What makes a binder better against a bacterial NTF2-like protein

The target is a Nuclear transport factor 2 family protein from Bacteria; the sequence shown may be one domain of it.

Target sequence: MYANEELLYYLLPLNTNQAVIEQLYACFSRKDYQGMSACYHPDAEFSDGVLAVKGKQIAAMWHLLCESANDLSVECYLWNADGVQGSADWEATYTFSPTGRKVHNLFHARFDFSEGKIIRHRENFHFWRWAGMALGTTGLLLGWTPFIRNQVRKTAVANLREFADKHPQYTALFT

Starting minibinder, the first template: MRRDDDDFGFWDALIDFLEELQALFDQFAAAGPEGMAEFMEFMRYIADKDAPPDSPEMKRFIAEGREKARRAAQ

The structures here are computer models, and every effect on binding described below comes from a computed interface score, not from an experiment.

Q: Take the binder's A47, on helix 2, and make the swap A47→N. What happens to a small apolar residue's position when it gains a polar amide?

A: Computed binding goes up by a large margin, so N47 joins the template. A47 packs on the target's F147. N47 keeps that contact and adds a hydrogen bond to the target's N150. Nearby, the binder's L21 now also reaches F147, while the backbone of L18 loses a hydrogen bond to T138. The likely gain is that asparagine can pair with a polar neighbor that alanine's methyl group cannot satisfy.

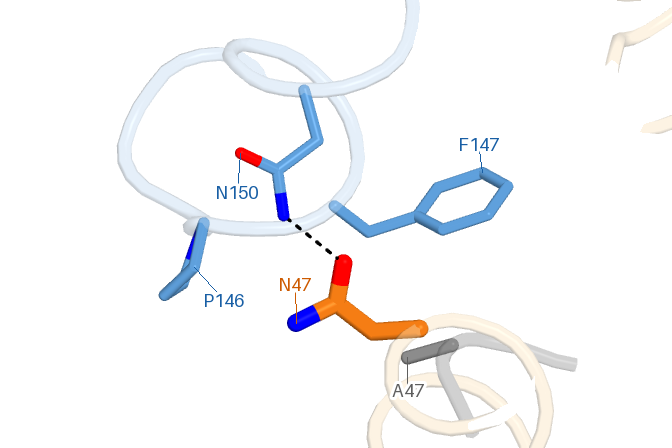
A47→N on the binder, with the old side chain in gray, the new one in orange and the target's P146, F147 and N150 in blue. Only one of the repeated predictions is pictured each time, with dashes for its possible hydrogen bonds; the text counts only contacts that most of the models share.

Q: Next, F17 on helix 1 of the binder. What does F17→G do?

A: This step is predicted to be severely damaging, and the template stays as it was. F17 packs on the target's F147; G17 has no steady contact with the target at all. W11 also loses its contact with N159, and small new contacts from N47 to P146 and from P53 to Q151 do not make up the difference. Glycine has no side chain to offer, which probably explains much of the loss.

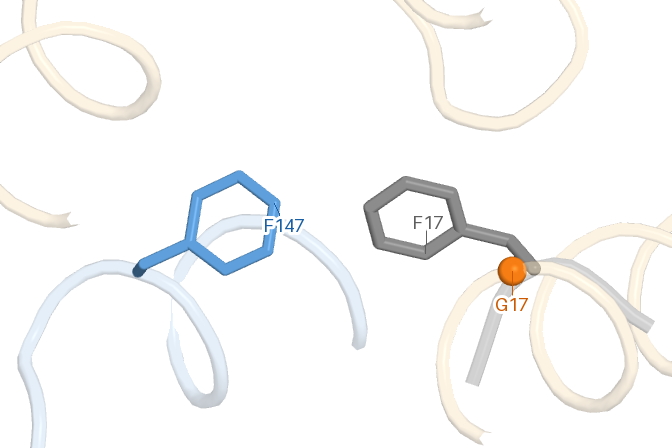
F17→G on the binder, beside the target's F147.

Q: W11 sits near the start of helix 1. How does the interface take a negative charge there, with W11→E?

A: Far worse binding is predicted, and W11 stays. In the template this tryptophan packs on the target's F96, P98, V152, T155, A156 and N159, a wide and mostly apolar surface. The model does not place E11's side chain with any confidence, so none of those contacts can be counted on. A plausible reason is that a smaller, charged side chain cannot replace a broad aromatic one against such a surface.

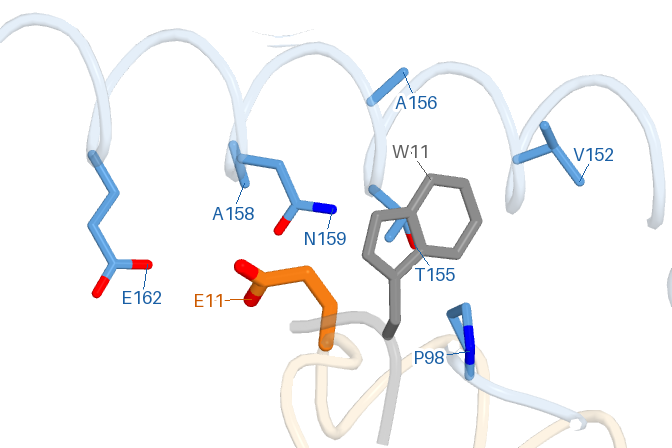
W11→E on the binder, near the target's P98, V152, T155, A156, A158, N159 and E162.

Q: Now a swap between two apolar residues. On helix 1, what does L21→M do?

A: Computed binding goes down steeply, and the template keeps L21. Leucine packs on the target's L142 and F147; methionine makes only a marginal contact with L142 and none with F147. W11 also loses N159. Methionine is just as apolar, so polarity is no explanation. The lost packing fits the result, though it hardly accounts for the size of the drop.

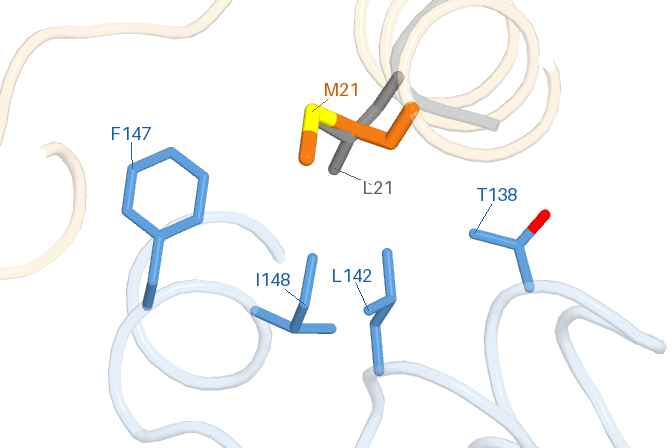
L21→M on the binder, near the target's T138, L142, F147 and I148.

Q: L14 lies on helix 1, between W11 and F17. What if it becomes a proline, L14→P?

A: The step is predicted to be strongly damaging, so L14 remains. L14 packs on the target's Q151, V152 and T155, whereas P14 has no reliably modelled position. Proline fits poorly inside a helix, so the swap may disturb the helix as well as remove the leucine's packing.

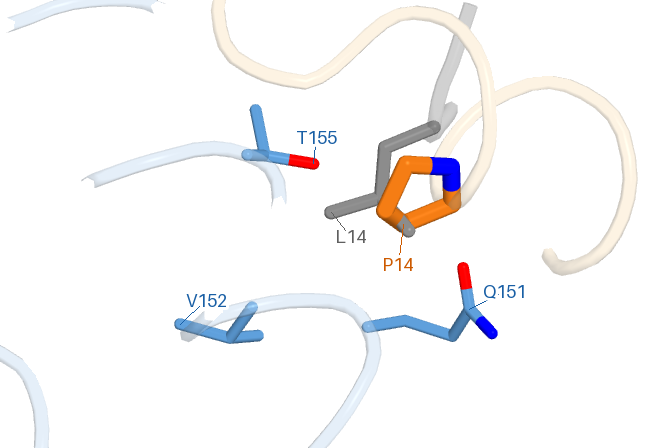
L14→P on the binder, near the target's Q151, V152 and T155.

Q: Back to position 21, this time with a smaller side chain. How does L21→A fare?

A: It is predicted to bind much worse, and L21 stays in the template. A21 only grazes T138 and L142 and no longer reaches F147. W11 loses A156 and N159, and L14 loses T155. Some contacts appear, including a hydrogen bond from N47 to the backbone of F147, but they do not rescue the score. Alanine is probably too short to fill leucine's place. Both swaps tried here give up the contact with F147.

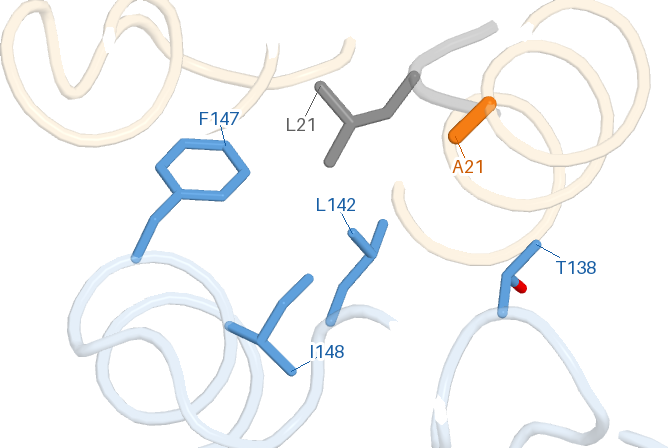
L21→A on the binder, near the target's T138, L142, F147 and I148.

Q: Position 47 now holds asparagine. What does a longer, apolar side chain do there, in N47→M?

A: Binding is predicted to be far worse, and N47 is kept. M47 packs on the target's T145 and F147, so it does touch the surface, but the hydrogen bond to N150 is gone. L21 loses both L142 and F147, and F25 loses L142. The backbone of L18 regains its bond to T138, without rescuing the result. Taken with the alanine this position started with, it seems that packing on F147 is not enough here and that a polar partner for N150 matters.

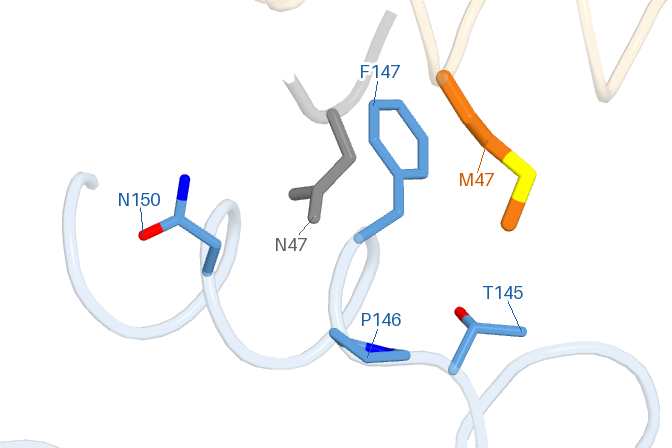
N47→M on the binder, near the target's T145, P146, F147 and N150.

Q: Position 17 returns as well. Glycine removed the side chain; what does F17→L do, keeping an apolar one but giving up the ring?

A: Computed binding goes up clearly, and L17 enters the template beside N47. L17 still packs on F147 and now touches Q151 too. N47 picks up P146, while L21 loses L142 but holds F147. One reading is that this spot needs an apolar side chain but not an aromatic one, and that the smaller leucine fits better.

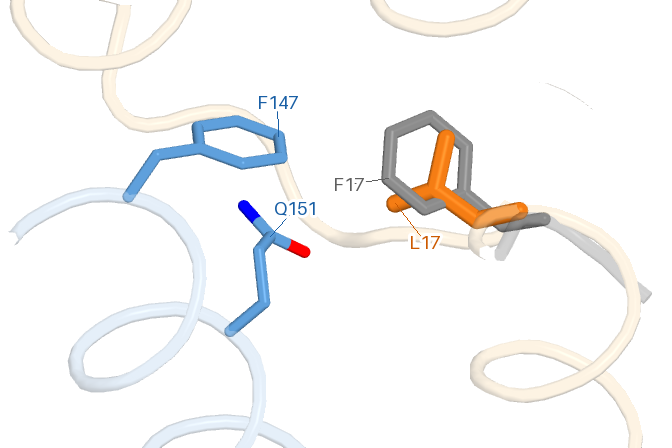
F17→L on the binder, near the target's F147 and Q151.

Q: F25 is further along helix 1. Does adding a hydroxyl group, F25→Y, change anything?

A: The swap is predicted to be tolerated, with binding about level, and the template keeps F25. Both residues pack on the target's L141 and L142. The ring is preserved and the added hydroxyl finds no new partner, which fits a flat result.

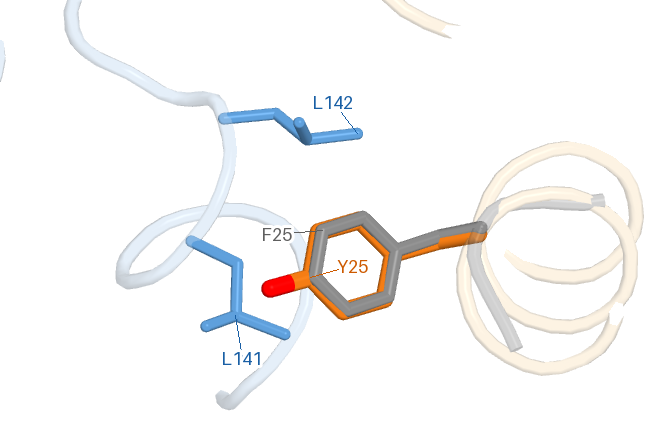
F25→Y on the binder, near the target's L141 and L142.

Q: What of E20, also on helix 1, shortened by E20→D?

A: Predicted binding barely moves, and E20 stays. Neither side chain has a steady contact with the target, and both carry a negative charge, so little change is to be expected.

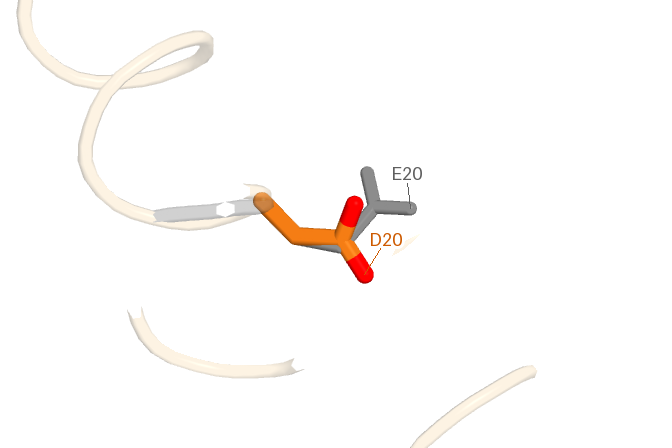
E20→D on the binder, with no target residue close enough to be drawn.

Q: P53 belongs to the loop after helix 2. What follows from P53→L?

A: The step is predicted to bind worse, and P53 is retained. At position 53 itself little differs: proline and leucine alike make only faint contact with the target's Q151 and T155. The losses are next door, where L17 no longer packs on Q151 and the backbone of A51 drops its hydrogen bond to Q151. Perhaps the stiffer proline helps hold this loop in place.

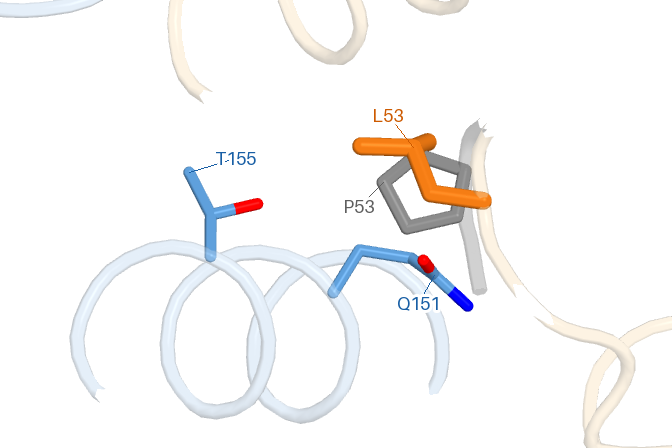
P53→L on the binder, near the target's Q151 and T155.

Q: On helix 1, Q22 is polar but uncharged. How does a long, positively charged side chain do, in Q22→R?

A: Computed binding stays about where it was, so the template keeps Q22. Glutamine hydrogen-bonds to the target's T138; arginine bonds to T137 instead and packs on L141. The backbone of L18 also regains a bond to T138. One polar contact seems to stand in for another, and the extra ones bring no clear gain.

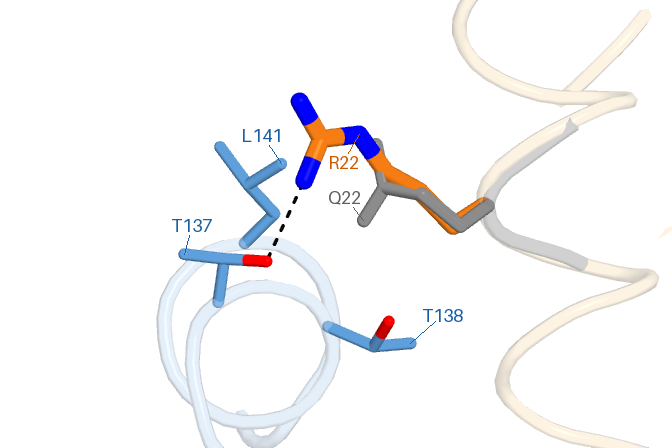
Q22→R on the binder, near the target's T137, T138 and L141.

Q: F8 sits in the loop just before helix 1. Is its ring needed, or will F8→L do?

A: The swap is predicted to be tolerated, with no real change, and F8 stays. F8 packs on the target's S97 and P98; L8 keeps only P98. An apolar side chain on that proline may be enough here.

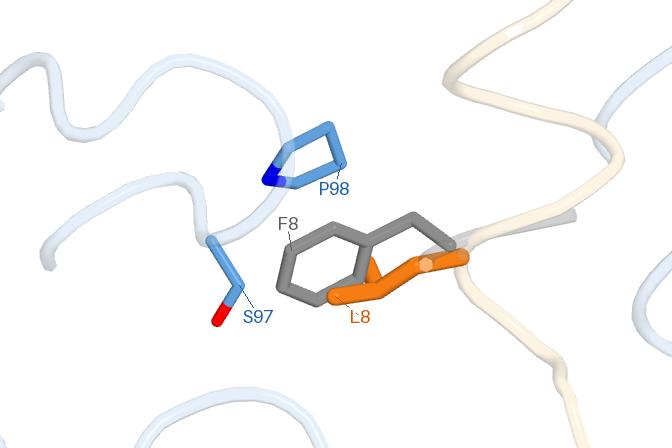
F8→L on the binder, near the target's S97 and P98.

Q: I15, on helix 1, gives way to a more flexible apolar residue. What does I15→M do?

A: It is predicted to bind about equally well, and I15 remains. Isoleucine packs on the target's P98 and T99; methionine keeps T99 and trades P98 for L135. One apolar contact replaces another, in keeping with the level score.

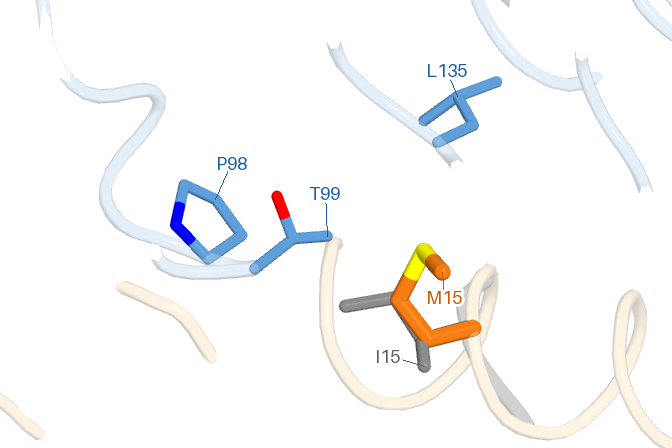
I15→M on the binder, near the target's P98, T99 and L135.

Q: And L18, in the middle of helix 1: is there room for an aromatic ring with a hydroxyl, L18→Y?

A: Computed binding goes down sharply, and L18 is kept. Leucine packs on the target's L135 and T138, while Y18 has no dependable position in the model. The larger, more polar side chain probably does not fit the space leucine fills.

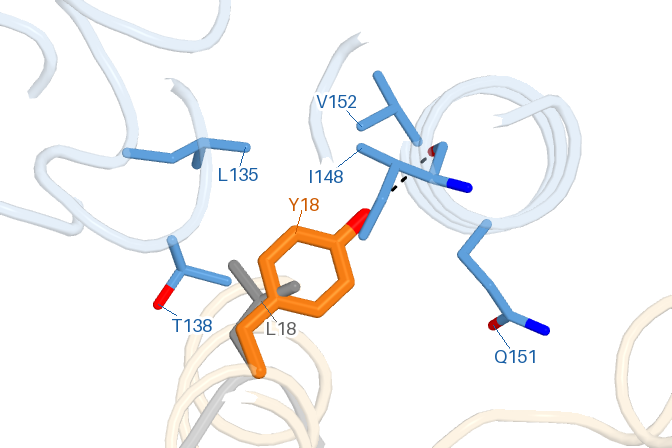
L18→Y on the binder, near the target's L135, T138, I148, Q151 and V152.

The best design overall is therefore the starting binder with two swaps, A47→N and F17→L, and it is predicted to bind far better than the start.

Final binder sequence: MRRDDDDFGFWDALIDLLEELQALFDQFAAAGPEGMAEFMEFMRYINDKDAPPDSPEMKRFIAEGREKARRAAQ

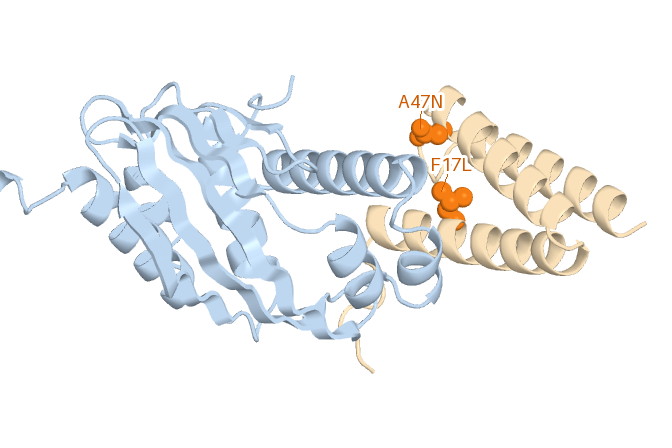
The whole final complex, with the target in pale blue, the binder in pale orange and the side chains that differ from the start as orange spheres.

So what does this target want from a binder? The predictions favor an apolar helix 1 laid against it. Position 11 carries a broad tryptophan, and glutamate fails there. Positions 14, 18 and 21 favor leucine over every swap tried: proline at 14, tyrosine at 18, methionine or alanine at 21. Position 17 needs an apolar side chain facing F147, with leucine ahead of phenylalanine and glycine far behind.

On helix 2, position 47 favors asparagine, which touches F147 and bonds to N150; alanine and methionine both rank far lower. In the loop, proline at 53 is preferred to leucine, though the reason is less certain.

Other positions are more forgiving. Phenylalanine or leucine serves at 8, isoleucine or methionine at 15, glutamine or arginine at 22, and phenylalanine or tyrosine at 25. Position 20 has no steady contact, and its one conservative swap changes little. What to avoid, then, is charge at 11, proline within helix 1, and the loss of the apolar side chains that meet F147.